Substitutions in a nanobody against a DUF3024 protein

The target is a DUF3024 domain-containing protein from Spirochaetota.

Target sequence: MAFTENERKNVTNLMNVFIDTRRPPESVRDRVDLGYRIERQSIIIYELRRSFRGNEMEEIPVAKTTYIQKDKKWKIYWMRADLKWHSYYPEPEVTDIEKFITIVDEDLDGCFWG

Starting nanobody, numbered sequentially along the chain: QVQLVESGGGLVQAGGSLRLACIASGRTDSIKAMAWFRQAPGKEREFVAAINWRTGIAYYGESVKGRFTISRDNAKNTVYLQMNRLKPEDTAVYFCAANNYLLSIRGLADYYDFWGQGTQVTVSS

The predicted pose of the binder on its target:
């Protein structure tokens, strides 16, 4: 299942604002940056980093949320050192995308930006 | 826009302790993270510790975990590094760093835009 056109437009608007607010200064973006992508009903926030040996920017996943249409809820995941998505224990589900953004931005448990 | 001034460095015998301080001035209301890095002669700059300015959550490099503690005093715009059980390999210039954006605050100097001039720590055997 994928987002509807209106859902995708709303998600895109909110995520563009959030990423733009948190991106590092333009002067360092050739080495480190922040982005997101949409995959079906999921939004994945990632850091972009220059690989040690190459000139390519590499995506390092940080946070994911998945919309569950049946429940009208967003499941929240974070990337742990084992390189797997894990449920965000403090609040595994939220009712709107803005709550996901707030949780990631505030990072009260140090899961996303540490 | 942010100026950082380190203090507290010096000469100490192995096993001893030192406490570094870093005072931020200028546009400090926008600081998101502060960190300590160190650089020994002939070596690359090494991450020591970082702290999320708002939450106080701290992160440490593996070589200092359990021996060093980073803390902050938001009212004084100051970050501290308590260094215990110092070893000769801790000898380095210690740099305070800060930034106005919060991405992966541990590990990479490239995440920090503002730097102090450094303070020398020398641990004799």
């Amino acid at each position: 299942m994928a987002f509807t056109e209106n859902e995708r437009k709303n998600v895109t608007n909110l995520m563009n604002v959030f990423i733009d607010t948190r991106r590092p200064p333009e002067s360092v973006r050739d080495r480190v940056d922040l982005g997101y992508r949409i995959e079906r009903q999921s939004i994945i926030i990632y850091e972009l980093r220059r690989s040690f040996r190459g000139n390519e920017m590499e995506e390092i996943p940080v946070a994911k949320t998945t919309y569950i249409q049946k429940d009208k809820k967003w499941k929240i995941y974070w990337m742990r050192a084992d390189l797997k998505w894990h449920s965000y224990y403090p609040e595994p589900e939220v009712t709107d995308i803005e709550k996901f953004i707030t949780i990631v931005d505030e990072d009260l448990d140090g899961c996303f930006w540490g | 826009q942010v100026q950082l001034v380190e203090s507290g460095g010096g000469l100490v015998q192995a096993g001893g302790s030192l406490r570094l301080a870093c005072i931020a001035s200028g546009r400090t209301d926008s600081i998101k993270a502060m960190a300590w890095f160190r650089q020994a002669p002939g070596k690359e700059r090494e991450f020591v510790a970082a702290i999320n300015w708002r939450t106080g959550i701290a992160y440490y490099g593996e070589s200092v975990k359990g021996r060093f503690t980073i803390s902050r005093d938001n009212a004084k715009n100051t970050v501290y590094l308590q260094m215990n059980r110092l070893k000769p390999e801790d000898t380095a210039v210690y740099f305070c760093a800060a930034n106005n954006y919060l991405l992966s605050i541990r590990g990479l100097a490239d995440y920090y835009d503002f730097w102090g001039q450094g303070t020398q720590v020398t641990v004799s055997s």

All structures and binding outcomes here are computed, and experiments would be needed to confirm them.

1. Q: Binder Tyr101 lies against target Pro24 and Pro25, binder Ser104 hydrogen-bonds to target Glu47 and Arg49, and binder Asp113 grazes target Pro25 and Val28. Does changing tyrosine 101 to aspartate, serine 104 to aspartate and aspartate 113 to threonine improve binding?

A: No, predicted binding is far worse, so the starting nanobody remains the best design so far. No reliable pose emerges, perhaps because an aromatic contact is removed and a negative charge faces target Glu47.

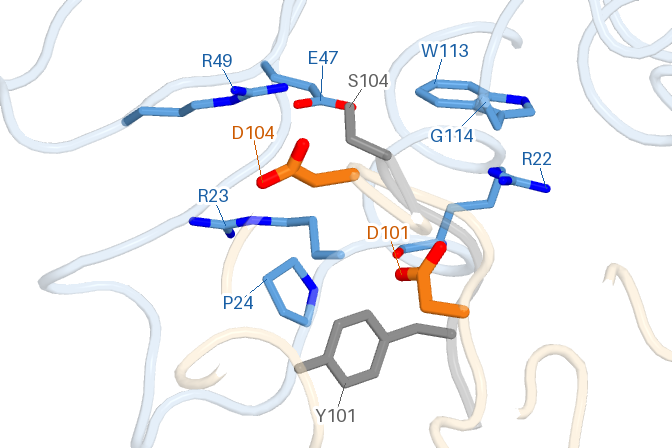
Serine 104 to aspartate and tyrosine 101 to aspartate are overlaid on the earlier pose, with old side chains gray, new ones orange and target residues, including Pro24 and Glu47, blue. Only one of the repeated predictions is pictured each time, with dashes for its possible hydrogen bonds; the discussion ignores those that don't recur across predictions.

2. Q: Binder Thr55 touches target Leu108, and binder Ser104 bonds to target Glu47 and Arg49. What's the verdict on threonine 55 to tyrosine with serine 104 to isoleucine?

A: Unfavorable: computed binding is much weaker, and both are dropped. The binder cannot be placed with confidence. Isoleucine lacks serine's hydrogen-bonding hydroxyl, though the tyrosine's bulk may also matter.

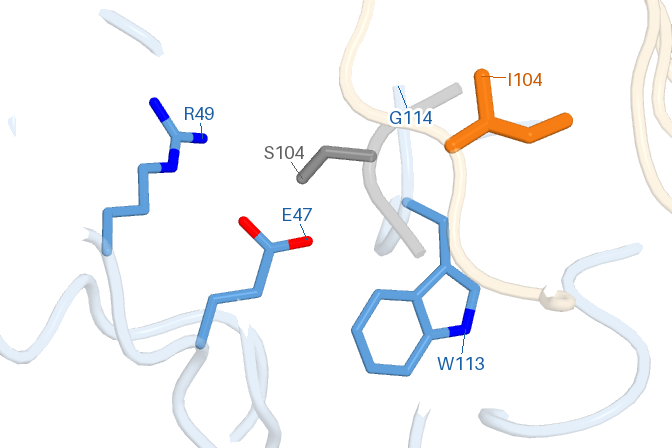
Serine 104 to isoleucine is shown with target Glu47 and Arg49.

3. Q: Binder Arg54 rests on target Glu106 and hydrogen-bonds to its backbone, while binder Tyr59 touches target Gly114. Is binding preserved with arginine 54 to asparagine and tyrosine 59 to histidine?

A: No, it is predicted to fall, and neither is kept. His59 still touches target Gly114, but Asn54 makes no lasting contact, probably because it is too short. Binder Ser104 also loses its bond to target Arg49.

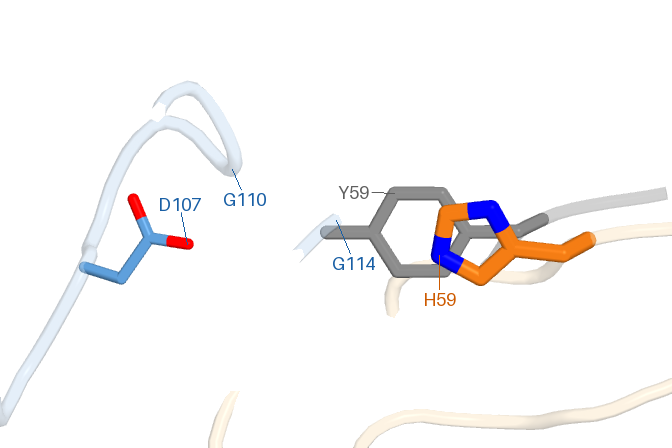
Tyrosine 59 to histidine appears with target Asp107, Gly110 and Gly114.

4. Q: Binder Leu102 touches target Trp113 and bonds through its backbone to target Arg22, while binder Ser104 bonds to target Glu47 and Arg49. Do leucine 102 to proline and serine 104 to arginine help?

A: No, modelled binding is far worse, with no dependable pose, and both are discarded. Proline may distort the loop's backbone, and arginine may crowd the serine's site.

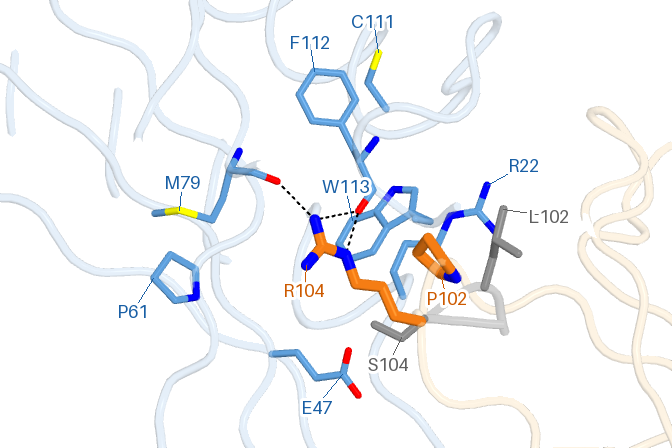
Serine 104 to arginine and leucine 102 to proline are drawn with target Arg22, Glu47 and Trp113.

5. Q: Binder Ile57 touches target Asp109 and Gly110, binder Ser104 bonds to target Glu47 and Arg49, and binder Leu108 has no regular partner. What's the verdict on isoleucine 57 to leucine, serine 104 to asparagine and leucine 108 to proline?

A: Favorable: predicted binding is stronger, and all three carry forward. Leu57 still touches target Asp109. Asn104 keeps the backbone bond to target Glu47 and leans on target Arg49, which Pro108 just brushes, although binder Tyr111 loses its bond to that arginine. Asparagine plausibly suits this polar spot and proline may stiffen the CDR3 loop, but their effects cannot be separated.

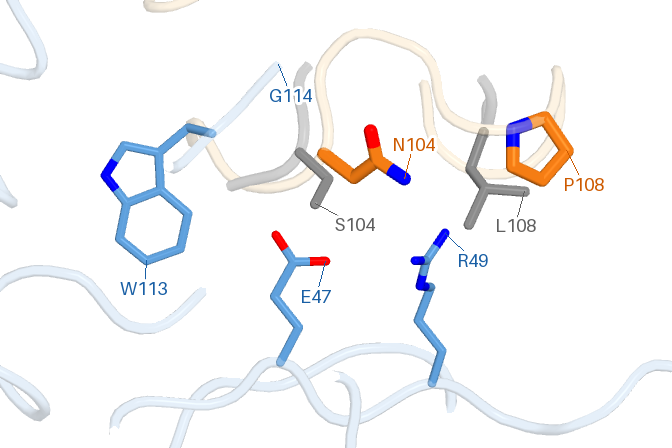
Serine 104 to asparagine and leucine 108 to proline are shown with target Glu47 and Arg49.

6. Q: Binder Leu103 nestles among target Pro24, Leu34, Glu47 and Trp113, and the backbone of binder Asp110 bonds to target Arg31. Is binding preserved with leucine 103 to phenylalanine and aspartate 110 to lysine?

A: No, it is predicted to drop sharply, and neither is kept. The pose is uncertain. The ring may overfill leucine's niche, and lysine may repel target Arg31.

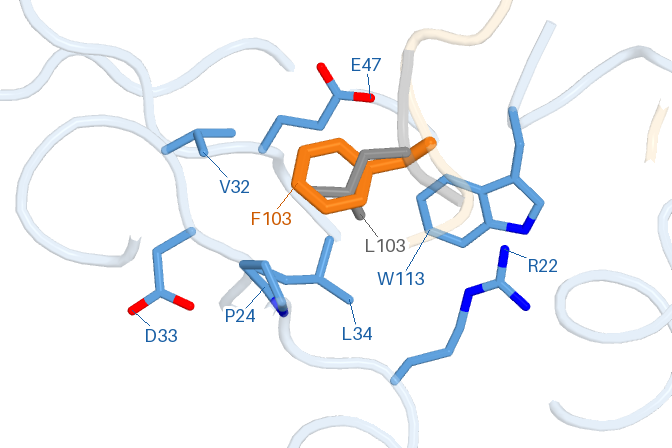
Leucine 103 to phenylalanine appears with target Pro24, Leu34, Glu47 and Trp113.

7. Q: Binder Lys32 has no lasting contact, while binder Ile105 touches target Gly114 and shares a backbone hydrogen bond with target Trp113. Do lysine 32 to arginine and isoleucine 105 to leucine improve binding?

A: Yes, computed binding goes up, making this the best design so far. Arg32 forms a salt bridge with target Asp105 and bonds to its backbone, despite the nearby positive charge of target Arg22. Leu105 keeps the backbone bond and lies against target Trp113, and binder Leu102 gains contact with target Phe18. Arginine's broad charged tip may reach where lysine's cannot, though either substitution could contribute.

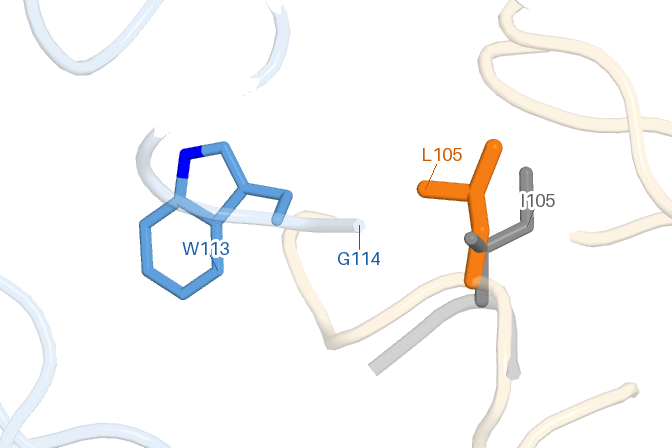
Isoleucine 105 to leucine is drawn with target Trp113 and Gly114.

8. Q: Binder Leu57 touches target Asp109, and binder Tyr59 touches target Gly114. What's the verdict on leucine 57 to serine with tyrosine 59 to tryptophan?

A: Unfavorable: much weaker predicted binding, so both are dropped. Ser57 only skims the target, while Trp59 covers target Gly110 and Gly114. Binder Tyr111 loses its bond to target Glu47 and binder Leu105 its packing against target Trp113, suggesting that the disturbance spreads to CDR3.

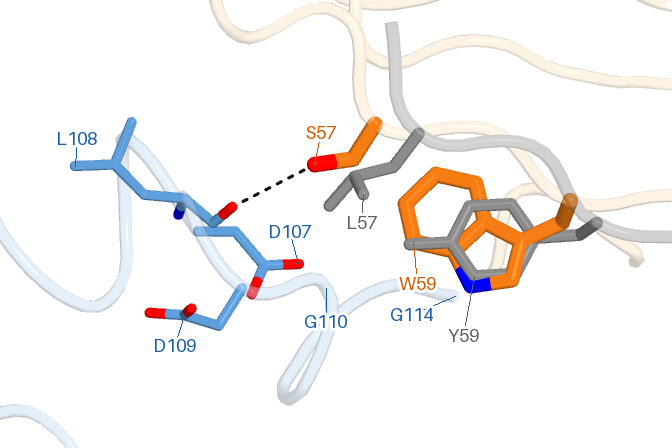
Leucine 57 to serine and tyrosine 59 to tryptophan appear with target Asp109, Gly110 and Gly114.

9. Q: Binder Arg32 pairs with target Asp105, while binder Pro108 now has no steady partner. Is binding preserved on reverting arginine 32 to lysine and proline 108 to leucine?

A: No, modelled binding is greatly reduced, so arginine and proline stay. Neither restored residue holds a contact, and binder Leu102 leaves target Phe18. The lost salt bridge is a likely cause, though a looser loop could also contribute.

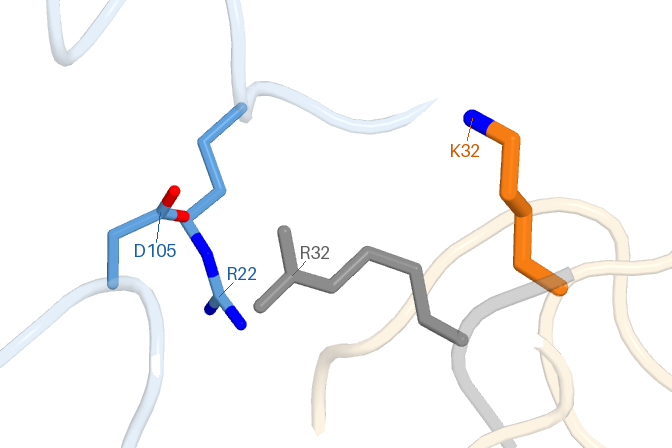
Arginine 32 to lysine is shown with target Arg22 and Asp105.

10. Q: Binder Tyr101 covers target Arg23, Pro24 and Pro25, and binder Leu102 meets target Phe18, Arg22 and Trp113. Do tyrosine 101 to glutamate and leucine 102 to lysine strengthen binding?

A: No, it is predicted to be far worse, and both are discarded. No convincing pose is found. Charged side chains are probably poor partners for these proline and aromatic rings.

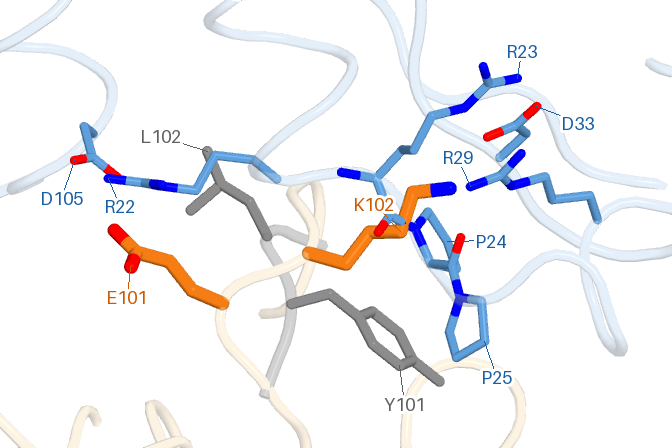
Leucine 102 to lysine and tyrosine 101 to glutamate are overlaid on the earlier pose with target Arg22, Pro24 and Pro25.

11. Q: Binder Arg32 pairs with target Asp105, binder Leu103 touches target Pro24, Val32 and Glu47, and binder Leu105 holds target Trp113. What's the verdict on arginine 32 to tyrosine, leucine 103 to glutamate and leucine 105 to tyrosine?

A: Unfavorable: much weaker computed binding, and none is kept. The pose is unresolved, but removing a salt bridge, adding bulk and putting an acid beside target Glu47 could each hurt.

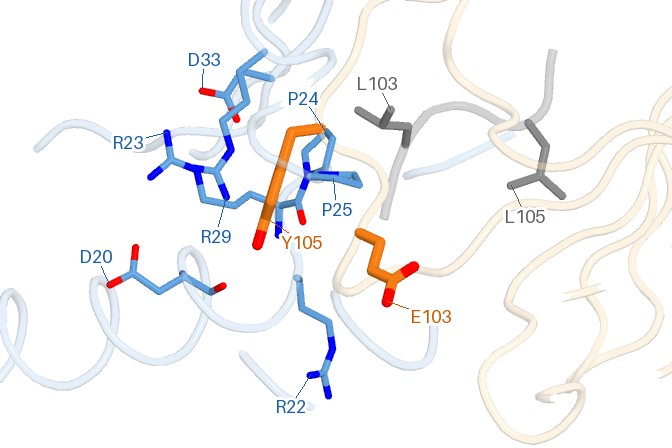
Leucine 105 to tyrosine and leucine 103 to glutamate are overlaid on the earlier pose with target Arg22, Pro24 and Asp33.

12. Q: Binder Tyr59 touches target Gly114, while binder Tyr111 lies against target Val32 and Arg49 and hydrogen-bonds to target Glu47. Is binding preserved with tyrosine 59 to arginine and tyrosine 111 to tryptophan?

A: No, predicted binding falls steeply, so both tyrosines stay. There is no trustworthy pose to inspect. Tryptophan is larger and lacks the hydroxyl, which may spoil the fit at target Glu47, but the arginine could also be responsible.

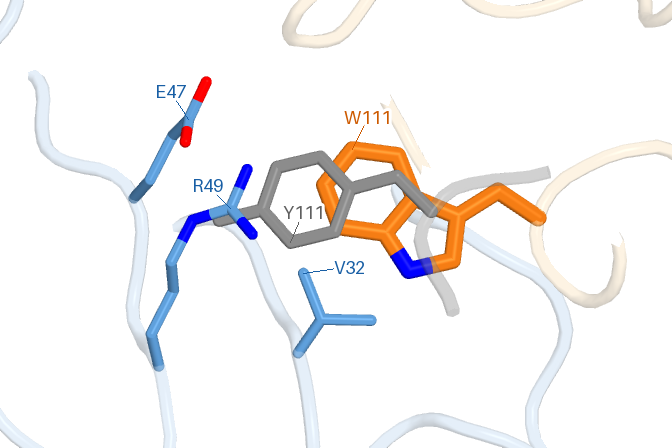
Tyrosine 111 to tryptophan is drawn with target Val32, Glu47 and Arg49.

13. Q: Binder Leu102 meets target Phe18, Arg22 and Trp113, and binder Tyr111 meets target Val32, Glu47 and Arg49. Do leucine 102 to threonine and tyrosine 111 to arginine improve binding?

A: No, modelled binding is worse, and both are dropped. Thr102 hydrogen-bonds to target Arg22 but gives up the aromatic contacts. Arg111 forms a salt bridge with target Glu47 while approaching the like charge of target Arg49, and binder Arg32 loses target Asp105. The new polar bonds apparently fail to repay these costs.

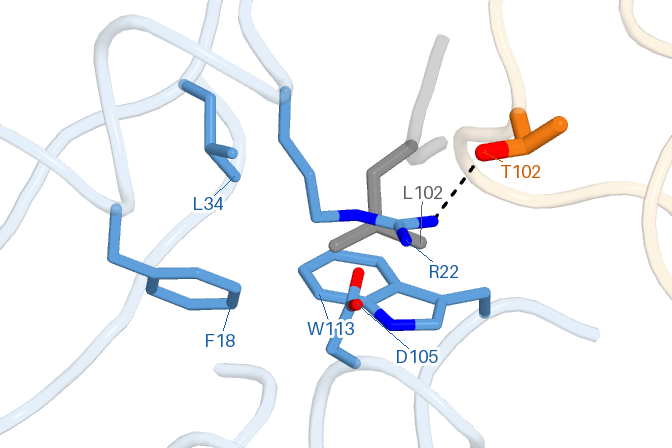
Leucine 102 to threonine appears with target Phe18, Arg22 and Trp113.

14. Q: Binder Leu102 meets target Phe18, Arg22 and Trp113; binder Leu103 meets target Pro24, Val32 and Glu47; and binder Asn104 meets target Glu47 and Gly114. What's the verdict on leucine 102 to serine, leucine 103 to proline and asparagine 104 to phenylalanine?

A: Unfavorable: binding is expected to be far weaker, and none carries forward. The binder finds no clear placement, possibly because this stretch loses both hydrophobic packing and the shape its backbone bonds require.

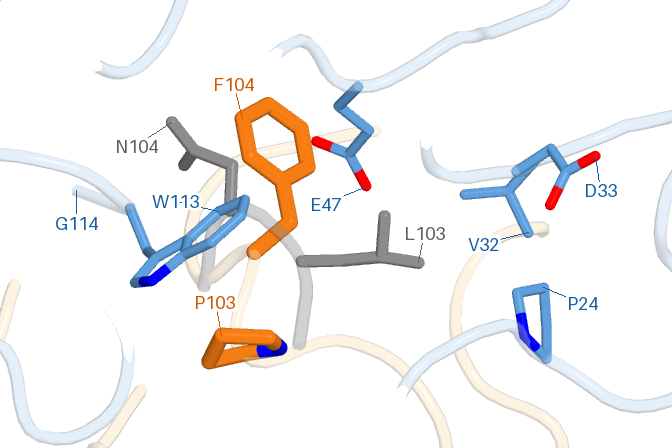
Asparagine 104 to phenylalanine and leucine 103 to proline are shown with target Pro24, Val32 and Glu47.

15. Q: Binder Leu105 rests on target Trp113 and bonds to its backbone, while binder Asp113 grazes target Pro25 and Val28. Is binding preserved with leucine 105 to isoleucine and aspartate 113 to glycine?

A: Preserved and improved in the prediction, so this becomes the best design so far. Ile105 keeps the backbone bond and touches target Gly114, while Gly113 has no lasting contact. Binder Asn52 gains a bond to the backbone of target Gly114, and binder Arg54 settles against target Glu106 and Leu108, though a few other contacts lapse. The substituted residues' own contacts do not explain the gain.

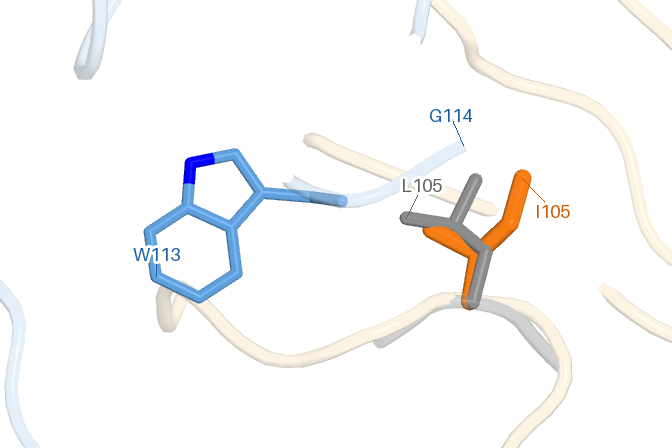
Leucine 105 to isoleucine is drawn with target Trp113 and Gly114.

16. Q: Binder Tyr101 covers target Arg23 through Pro25, binder Leu102 meets target Phe18, Arg22 and Trp113, and binder Asp110 forms a salt bridge with target Arg31. Do tyrosine 101 to phenylalanine, leucine 102 to aspartate and aspartate 110 to asparagine help?

A: No, computed binding is far worse, and all are discarded. The pose shifts: Phe101 touches target Pro24, Pro25, Val28 and Val32, and Asp102 pairs with target Arg22, but the salt bridges to target Arg31 and Asp105 vanish. Those losses, along with leucine's packing, probably outweigh the new pairing.

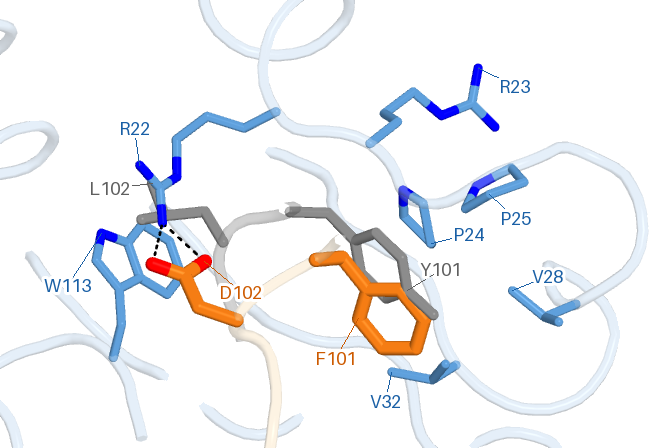
Tyrosine 101 to phenylalanine and leucine 102 to aspartate appear with target Arg22, Pro24, Pro25 and Trp113.

17. Q: Binder Tyr101 covers target Arg23 through Pro25, and the backbone of binder Asn104 bonds to target Glu47. What's the verdict on tyrosine 101 to glycine with asparagine 104 to phenylalanine?

A: Unfavorable: much weaker predicted binding, and neither is kept. Gly101 merely brushes target Arg22, while Phe104 presses against target Glu47 and Trp113 without the backbone bond. The new ring seems unable to make up for that bond and the uncovered prolines.

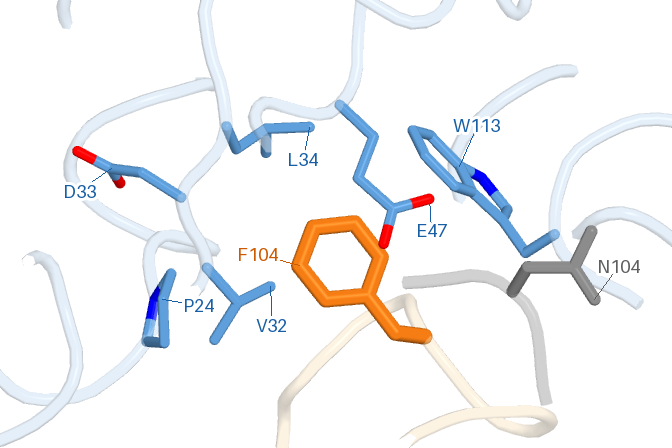
Asparagine 104 to phenylalanine is shown with target Glu47 and Trp113.

18. Q: Binder Leu102 meets target Phe18, Arg22 and Trp113, and binder Leu103 touches target Val32 and Glu47. Is binding preserved with leucine 102 to tyrosine and leucine 103 to histidine?

A: No, modelled binding is greatly reduced, so both leucines stay. Tyr102 keeps those neighbors and adds hydrogen bonds to target Asp105, but His103 makes only faint contacts. Binder Asp110 loses its salt bridge and binder Tyr111 its bond to target Glu47, suggesting that the rings unseat the rest of the loop.

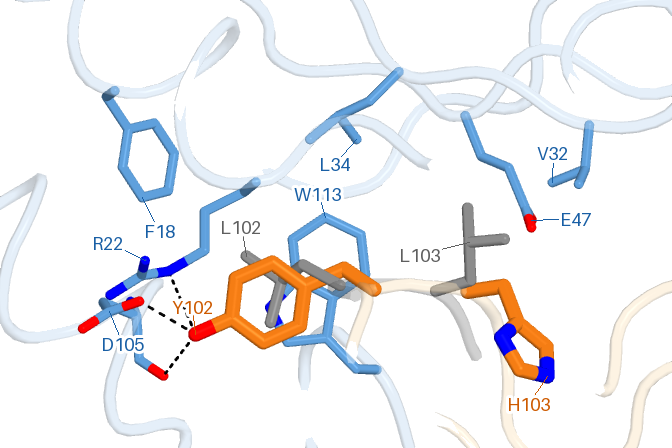
Leucine 102 to tyrosine and leucine 103 to histidine are drawn with target Phe18, Glu47, Asp105 and Trp113.

19. Q: Binder Arg32 and Asp110 form salt bridges with target Asp105 and Arg31, respectively. Do arginine 32 to methionine and aspartate 110 to serine improve binding?

A: No, predicted binding is far worse, and both are dropped. Met32 leans on target Arg22, and Ser110 reaches target Arg31 only through its backbone. Binder Arg54 takes over target Asp105 but abandons target Glu106 and Leu108, apparently poor compensation for the lost charge pairs.

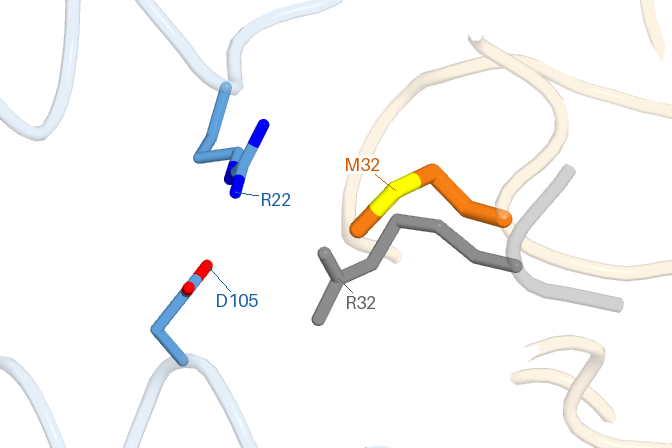
Arginine 32 to methionine appears with target Arg22 and Asp105.

The overall best is variant 15, predicted to bind far better than the start. It carries lysine 32 to arginine, isoleucine 57 to leucine, serine 104 to asparagine, leucine 108 to proline and aspartate 113 to glycine.

Final sequence: QVQLVESGGGLVQAGGSLRLACIASGRTDSIRAMAWFRQAPGKEREFVAAINWRTGLAYYGESVKGRFTISRDNAKNTVYLQMNRLKPEDTAVYFCAANNYLLNIRGPADYYGFWGQGTQVTVSS

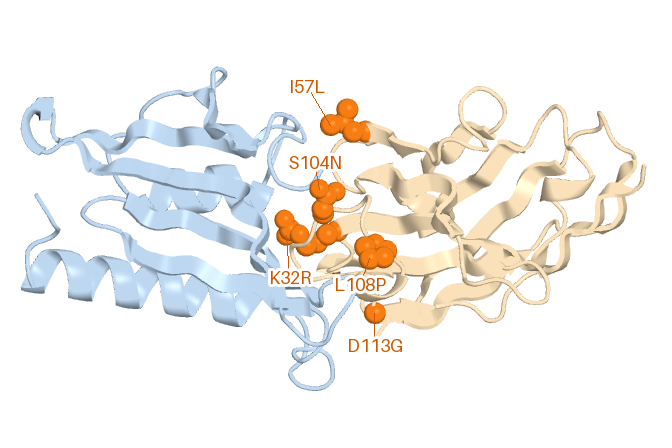
The final complex shows the target in pale blue and the binder in pale orange, with side chains that differ from the start as orange spheres.

The predictions favor an interface carried by the binder's CDR3: an aromatic ring at 101 over target Pro24 and Pro25, leucine at 102 against target Phe18 and Trp113, and leucine at 103 beside target Val32. They favor a small, neutral, polar residue at binder 104 and isoleucine or leucine at 105, preserving backbone bonds to target Glu47 and Trp113. Around this core, binder Arg32 pairs with target Asp105, binder Asp110 with target Arg31 and binder Tyr111 with target Glu47, supported by binder Arg54 and Tyr59.

They disfavor charges at binder positions 101 to 104, proline at 102 or 103, aromatic rings at 103 or 104, and removal of the flanking salt bridges. Because every variant combines substitutions, each of these preferences is an inference.